Designing a Minibinder for a TNT Domain-Containing Protein

The most distinctive feature of this site is a proline on an exposed loop of the target, a rigid, greasy knob with charged residues around it. The target is a TNT domain-containing protein from Thermomonosporaceae, and the binder is a minibinder of 94 residues. No binding was ever measured here: the structures and the outcomes alike are a model's predictions.

The target has this sequence: MRVFRRGATSAAIFCLTVVLTGTAASARPDGAGSPRSDACATPSGGSIAEIIKQAQACSEEAVRPQGVPQSADAVAAAVKDALHAQPQVCGPPYVHGDPRLGPVHLPRTGYFGYLLRGYIRYGGLSPSEFLYQYWDENKVPAPDWRYPPDDGFTHELKDINSRPERSRVTLHVGQYIDRFGAETGRFLSPGGASFPSRALPPDSLNTRADDPAHLCNYHLYRVKHRFDVDGGPAEPAFQQRGRGLQYVLVGAYVPGAPSRLSVQWLADNGFLERVY

The starting binder has this sequence: MSDDLRERIEDRLRELLEKFGFPIDNVGVYDADDDTVELEVDKEHFPETTARAFLREAWDLGLEIDRSYSNQDDYDLFFRRRDDSEETFEDRYR

In silico complex, binder last:
Amino acid sequence: MRVFRRGATSAAIFCLTVVLTGTAASARPDGAGSPRSDACATPSGGSIAEIIKQAQACSEEAVRPQGVPQSADAVAAAVKDALHAQPQVCGPPYVHGDPRLGPVHLPRTGYFGYLLRGYIRYGGLSPSEFLYQYWDENKVPAPDWRYPPDDGFTHELKDINSRPERSRVTLHVGQYIDRFGAETGRFLSPGGASFPSRALPPDSLNTRADDPAHLCNYHLYRVKHRFDVDGGPAEPAFQQRGRGLQYVLVGAYVPGAPSRLSVQWLADNGFLERVY
Amino acid sequence: MSDDLRERIEDRLRELLEKFGFPIDNVGVYDADDDTVELEVDKEHFPETTARAFLREAWDLGLEIDRSYSNQDDYDLFFRRRDDSEETFEDRYR
Repeated sequence: MRVFRRGATSAAIFCLTVVLTGTAASARPDGAGSPRSDACATPSGGSIAEIIKQAQACSEEAVRPQGVPQSADAVAAAVKDALHAQPQVCGPPYVHGDPRLGPVHLPRTGYFGYLLRGYIRYGGLSPSEFLYQYWDENKVPAPDWRYPPDDGFTHELKDINSRPERSRVTLHVGQYIDRFGAETGRFLSPGGASFPSRALPPDSLNTRADDPAHLCNYHLYRVKHRFDVDGGPAEPAFQQRGRGLQYVLVGAYVPGAPSRLSVQWLADNGFLERVY
Repeated sequence: MSDDLRERIEDRLRELLEKFGFPIDNVGVYDADDDTVELEVDKEHFPETTARAFLREAWDLGLEIDRSYSNQDDYDLFFRRRDDSEETFEDRYR
């Protein structure tokens, strides 16, 4: 029975056995180069606060870190640079002509290249194997991706019936948060989090025909008034390592908000500034 | 003329939303081009069992989905008047 080809091993699975064997005396009191845990590794345990802190570190893990643009002008420059390097970036054509499989032309340099650091599309599966595993053609009411349950948070005991690993956290004035997706959505990440750490499907990168100004369907916000969200690590999915910090909007946490809270409402009501 | 049709579709969808007890804040009903009405509904309140029941009742009121889109959070379902074909609900939805 072939359910998975090679399973989505999070690339972050440097064996927890490294942790279990890892009491070596340091050769120096401090500063000696010792191995560090991969920030995206499966947590070996800890409080929810420690788990969230690890997810934040996973979101920030980078081979080539770049700061989040701090202004609309800085984002416009990043967009211009991306289009100069690849005029078709994040737009048509799509892999095999199929928008579900994402754009053929992905950003490789600049800020948009930084967002996709470490991204390997389909994680070793062929396009058809990927769709077989993650796309549900028969889903009611409409065909859709097989998104993980419980708003996509990881689970405490590696059991789908255990408690999702999330906590109510406060976003503070001046924080940058971003999203690959329309403003009608509820999911965001710390600004600049790597795309693989978000565990999103490939079509999340498609520039929308009805919103072509947002390259790669990317949106960047700055918090202008504090508010609370559910925060925690993203469940690995779509052959991506996940475990980056995700924020999920909860209407009950924001006075006067609708029960289904969107990014659009927050921006229109002064909680978020639209940087991009 | 198409305004009248869209208004009737909208009225029927709002009747169903009320019958199913959807919170007003969790749904959107919007006019769309081409004699359709868009229903935006969050997935949390539209699991498969609820969706089938809703779609069955919409079908019985003469409505069908013309096209749909979805994202991580929402379904965007575009309803139109069902034509006079002999297609059954069961033919469309297994």

The proline is the target's Pro141. In the starting model, the binder's Phe46, Ala51, Leu55, Tyr75 and Leu77 all rested against it, while Arg52 lay on the neighboring Val140. Charge pairs ringed this greasy center. The binder's Lys43 met the target's Asp144, Asp73 met Arg186, and Asp74 met Arg260. Gln72 covered the target's Tyr147 and Phe187, and Ser70 hydrogen-bonded to Asp144. Each trial below changed one or two binder residues in the best design so far, and a mutation was kept only if the new design was predicted to bind better.

Trial 1. Two mutations on the binder's second helix were made together, Arg52 to Tyr and Leu55 to Phe. Arg52 had lain against the target's Val140, and Leu55 against Pro141. Were the binder to take on both, the model predicted, the result would be a large loss of binding. The starting design therefore stayed the best so far. The model found no reliable placement for the variant, so its new contacts are unknown. Phe is bulkier than Leu, which may have mattered beside Pro141, but the two mutations cannot be separated.

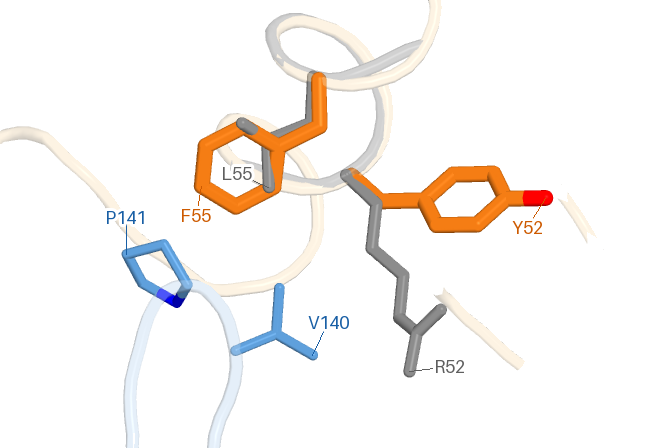
The mutations Arg52 to Tyr and Leu55 to Phe near the target's Val140 and Pro141, with the old side chains in gray, the new ones in orange and the target's residues in blue; the variant is laid onto the earlier design's pose. These views use one predicted model apiece and draw its polar contacts as dashes; some don't hold up in repeat predictions, and the text doesn't count them.

Trial 2. Glu48 to Arg was paired with Leu55 to Met, again on the second helix. Glu48 had only grazed the target's Val140, while Leu55 rested on Pro141. It was through these two mutations that the binder was modified, and its predicted affinity for the target fell. Neither was kept. Again the model gave no trustworthy pose. One possible cause is charge, since Arg48 would put a positive group in a neighborhood that includes the target's Lys139.

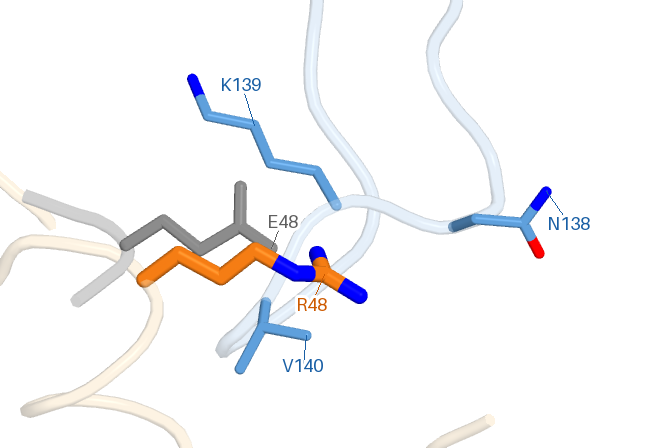
The mutation Glu48 to Arg, with the target's Asn138, Lys139 and Val140.

Trial 3. Tyr69 to Arg was made alone, on the binder's third strand. Tyr69 had no steady contact with the target. Following this mutation, the target was predicted to be bound better than by the best design so far, so Arg69 was carried forward. The new side chain lay against the target's Arg208, the binder shifted in its pose, and Tyr75 gained a contact with Lys139. Two arginines carry the same charge, so their closeness is an unlikely source of the gain; the shift may have contributed more.

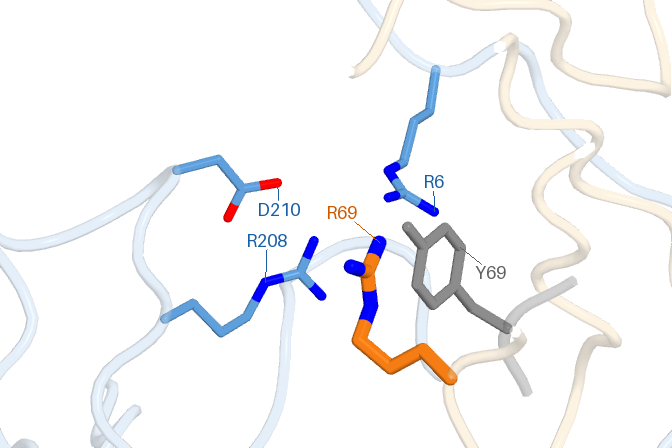
The mutation Tyr69 to Arg, with the target's Arg6, Arg208 and Asp210.

Trial 4. Asn26 to Trp, in a loop, was combined with Asp31 to Leu, on the first strand. Neither old residue had a steady contact with the target. Were the binder to take on this pair, the prediction ran, the result would be an improvement in binding. Both mutations were carried forward. Trp26 formed a hydrogen bond to the target's Ser259, Leu31 still touched nothing steadily, and the pose shifted again. The new bond may have helped, but no trial tested either mutation alone.

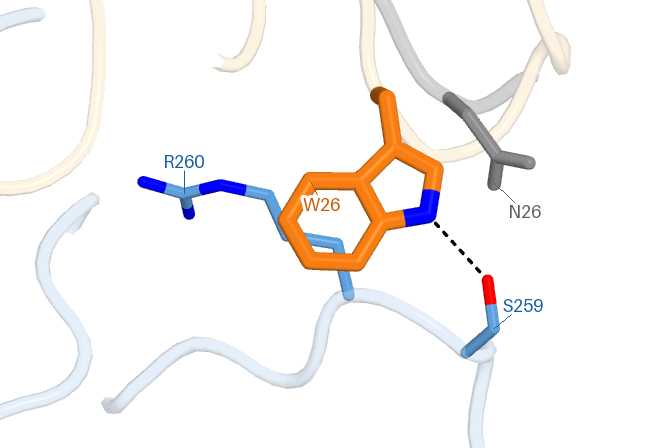
The mutation Asn26 to Trp, with the target's Ser259 and Arg260; the old binder is laid onto the new pose.

Trial 5. Leu55 to Ile was made alone. Leu55 sat against the target's Pro141. It was through this single mutation that the binder was modified, and its predicted affinity for the target fell, so Leu55 stayed. Ile55 still reached Pro141, but elsewhere the binder's Asp25 lost its contact with the target's Pro258. Leucine and isoleucine match in size and greasiness and differ in shape, so the site may be sensitive to shape here.

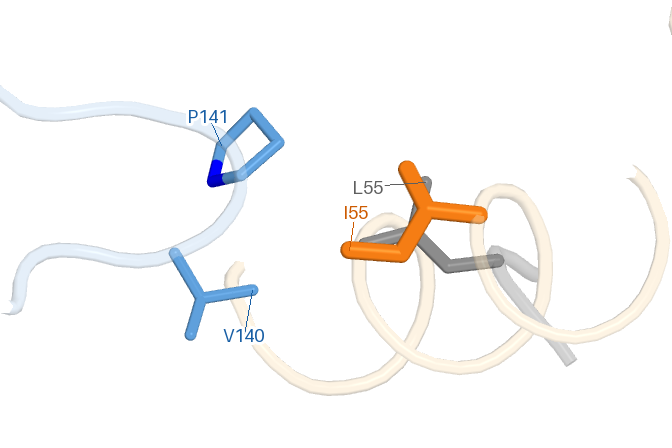
The mutation Leu55 to Ile, with the target's Val140 and Pro141.

Trial 6. Glu44 to Lys, in a loop, came with Tyr75 to Phe, on the fourth strand. Glu44 had no steady contact, while Tyr75 lay against the target's Lys139 and Pro141. Following these two mutations, the target was predicted to be bound better than by the best design so far, and both were carried forward. Lys44 formed a salt bridge with the target's Asp151, though it also came near the like-charged Arg186. Phe75 kept both of the tyrosine's contacts. The new salt bridge is a plausible source of the gain, but the pair was never split.

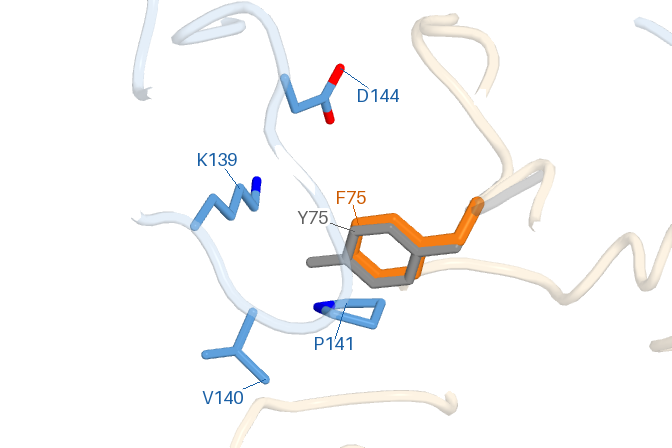
The mutation Tyr75 to Phe, with the target's Lys139, Val140, Pro141 and Asp144.

Trial 7. Arg14 to Glu, on the first helix, was joined with Asp76 to Glu, on the fourth strand. Neither old residue had a steady contact with the target. Were the binder to take on both, the model predicted, the result would be a loss of binding. The best design so far was unchanged. The new residues touched nothing steadily either, and Trp26 even gained contacts with the target's Ser259 and Arg260. The contacts do not explain this result.

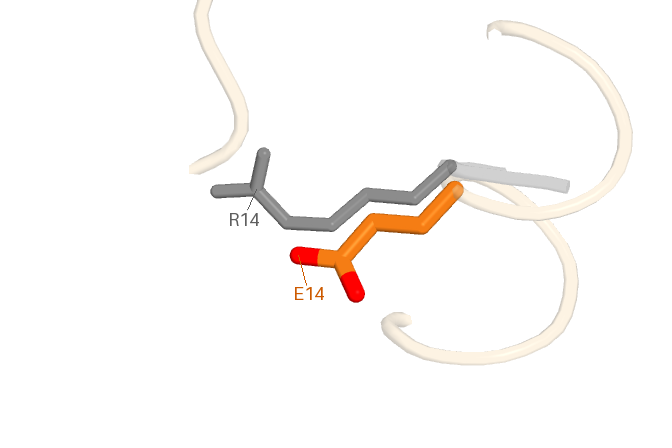
The mutation Arg14 to Glu, with no target residue close enough to be drawn.

Trial 8. Asp74 to Met and Asp76 to Glu were made together on the fourth strand. Asp74 held a salt bridge with the target's Arg260, while Asp76 had no steady contact. It was through this pair that the binder was modified, and its predicted affinity for the target fell sharply. Neither was kept. Met74 still lay against Arg260, and Glu76 came only lightly near Arg208. Methionine has no charge to offer an arginine, so the lost salt bridge is a likely part of the cause.

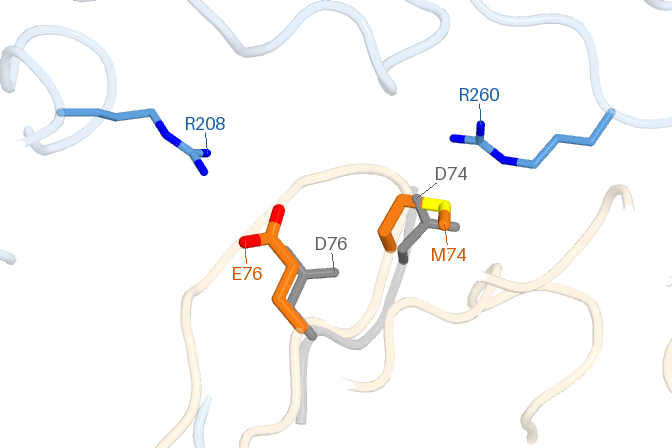
The mutations Asp74 to Met and Asp76 to Glu, with the target's Arg208 and Arg260.

Trial 9. Glu48 to Asp was made alone. In the best design so far, Glu48 lay firmly against the target's Val140. Following this mutation, the target was predicted to be bound worse than by the best design so far, and Glu48 stayed. Asp48 made only slight contact with Lys139 and Val140. Aspartate keeps the charge but is shorter, so lost reach is a reasonable explanation.

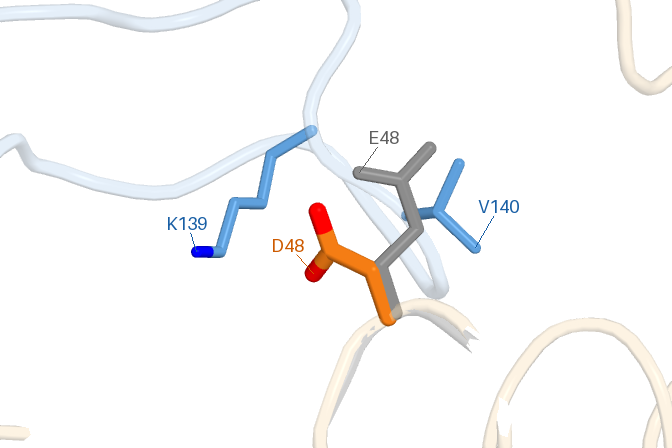
The mutation Glu48 to Asp, with the target's Lys139 and Val140.

Trial 10. Asp42 to Glu, on the second strand, was paired with Phe46 to Tyr, in the loop that follows. Asp42 had brushed the target's Arg260, and Phe46 rested on Pro141. Were the binder to take on both, the prediction said, the result would be a large loss of binding. Neither was kept. The model could not place the variant dependably, so no contacts can account for the drop. Tyrosine does add a polar hydroxyl to a greasy contact, which may have been unwelcome.

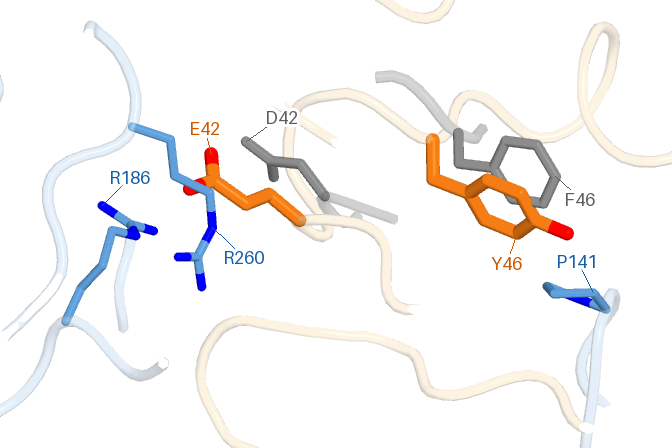
The mutations Asp42 to Glu and Phe46 to Tyr, with the target's Pro141, Arg186 and Arg260; the variant is laid onto the earlier design's pose.

Trial 11. Asn71 to Lys was made alone, in a loop. Asn71 had touched the target's Asp144 and Tyr147 only lightly. It was through this mutation that the binder was modified, and its predicted affinity for the target fell, so Asn71 stayed. Lys71 kept those light contacts and added another with Thr184, but formed no salt bridge with Asp144. Asp25 again lost its contact with Pro258. Why the loss followed is not clear from these contacts.

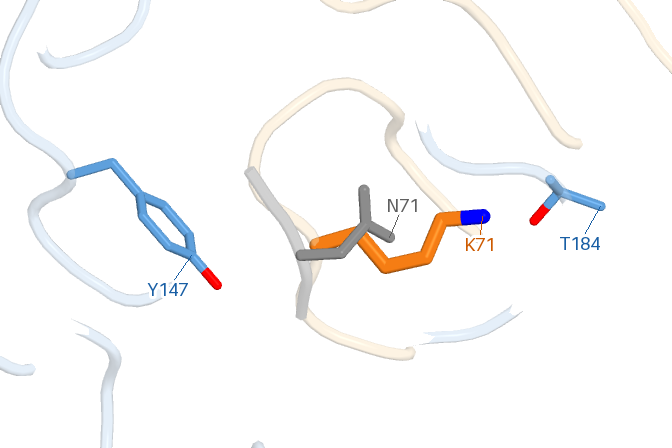
The mutation Asn71 to Lys, with the target's Tyr147 and Thr184.

Trial 12. Glu48 to Asn was combined with Arg69 to His. Glu48 lay against the target's Val140, and Arg69 sat near the like-charged Arg208. Following these mutations, the target was predicted to be bound far worse than by the best design so far, and neither was kept. The model offered no dependable pose. Asparagine is shorter than glutamate and uncharged, which may have cost something at position 48, but the share of each mutation is unknown.

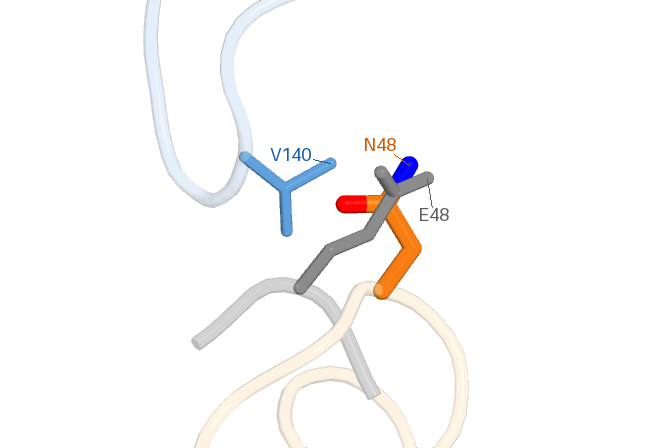
The mutation Glu48 to Asn, with the target's Val140.

Trial 13. Asp3 to Ala, on the first helix, was made with Asp74 to Met. Asp3 had no steady contact, and Asp74 held its salt bridge with the target's Arg260. Were the binder to take on both, the model predicted, the result would be a large loss of binding. Both were dropped. Ala3 touched nothing steadily, and Met74 again lay against Arg260 without a charge to pair. The pose also shifted, and Ile65 lost its contact with Pro141. The missing salt bridge is again a likely contributor.

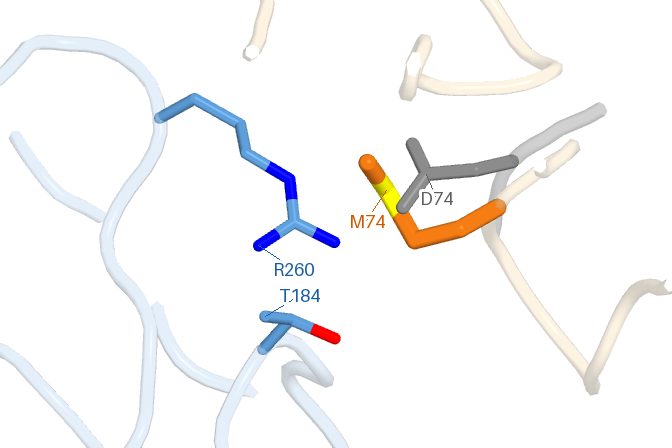
The mutation Asp74 to Met, with the target's Thr184 and Arg260.

Trial 14. Glu40 to Gln, on the second strand, was paired with Lys43 to Phe, in a loop. Glu40 hydrogen-bonded to the target's Thr184. Lys43 held a salt bridge with Asp144, despite the like charge of Lys139 nearby. It was through these mutations that the binder was modified, and its predicted affinity for the target fell sharply. Neither was kept. No reliable pose emerged, but phenylalanine cannot form a salt bridge with Asp144, which may explain part of the loss.

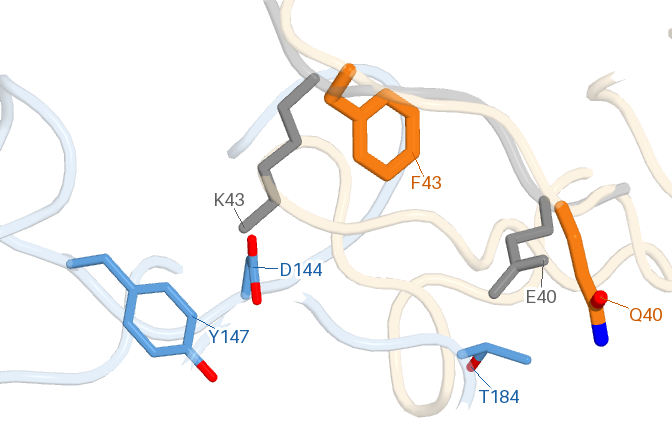
The mutations Glu40 to Gln and Lys43 to Phe, with the target's Asp144, Tyr147 and Thr184; the variant is laid onto the earlier design's pose.

Trial 15. Glu48 to Ala was made with Arg69 to Tyr, which restored the starting residue at position 69. Glu48 lay against the target's Val140, and Arg69 sat near Arg208. Following this pair, the target was predicted to be bound far worse than by the best design so far, and neither was kept. The model gave no pose to trust. Alanine is much smaller than glutamate and could cover less of Val140, though the return to Tyr69 may also have counted.

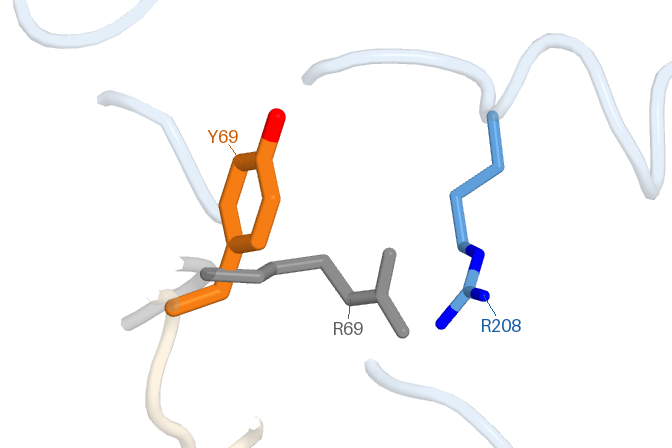
The mutation Arg69 to Tyr, with the target's Arg208; the variant is laid onto the earlier design's pose.

The best design overall was the one from trial 6. It carries Asn26 to Trp, Asp31 to Leu, Glu44 to Lys, Tyr69 to Arg and Tyr75 to Phe, and it was predicted to bind far better than the starting design.

The final binder has this sequence: MSDDLRERIEDRLRELLEKFGFPIDWVGVYLADDDTVELEVDKKHFPETTARAFLREAWDLGLEIDRSRSNQDDFDLFFRRRDDSEETFEDRYR

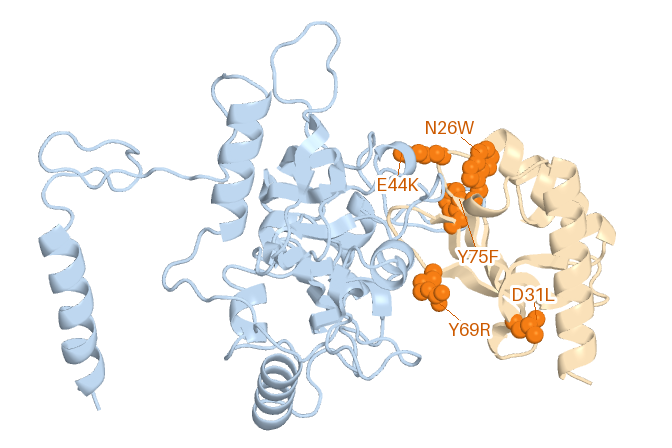
The whole final complex, with the target in pale blue, the binder in pale orange and the side chains that differ from the start as orange spheres.

What does this target want from a binder? The predictions favor a greasy cluster over the target's Pro141, built in the final model from Phe46, Ala51, Leu55, Ile65, Phe75 and Leu77. Position 55 favors leucine: isoleucine lost on its own, and phenylalanine and methionine lost in company. Position 48 favors glutamate beside Val140. Aspartate lost alone, while arginine, asparagine and alanine lost alongside other mutations.

Around that cluster, the predictions favor charges opposite to the target's. Asp74 pairs with Arg260, and methionine there fared far worse with two different partners. Asp73 pairs with Arg186 and Arg260, Lys43 with Asp144, and Lys44 with Asp151. Glu40 and Ser70 add hydrogen bonds to Thr184 and Asp144, and Asp25 adds one to Ser259. Arg69 was favored over tyrosine when tested alone, although its like-charged neighbor Arg208 leaves the reason open. Trp26 has no steady contact in the final model, so its value is uncertain too.

The predictions advise against trading a paired charge for a greasy side chain, shortening Glu48, or reshaping Leu55. They also caution that a positive charge near an acidic residue is no guarantee: Lys71, close to Asp144, was predicted to weaken binding.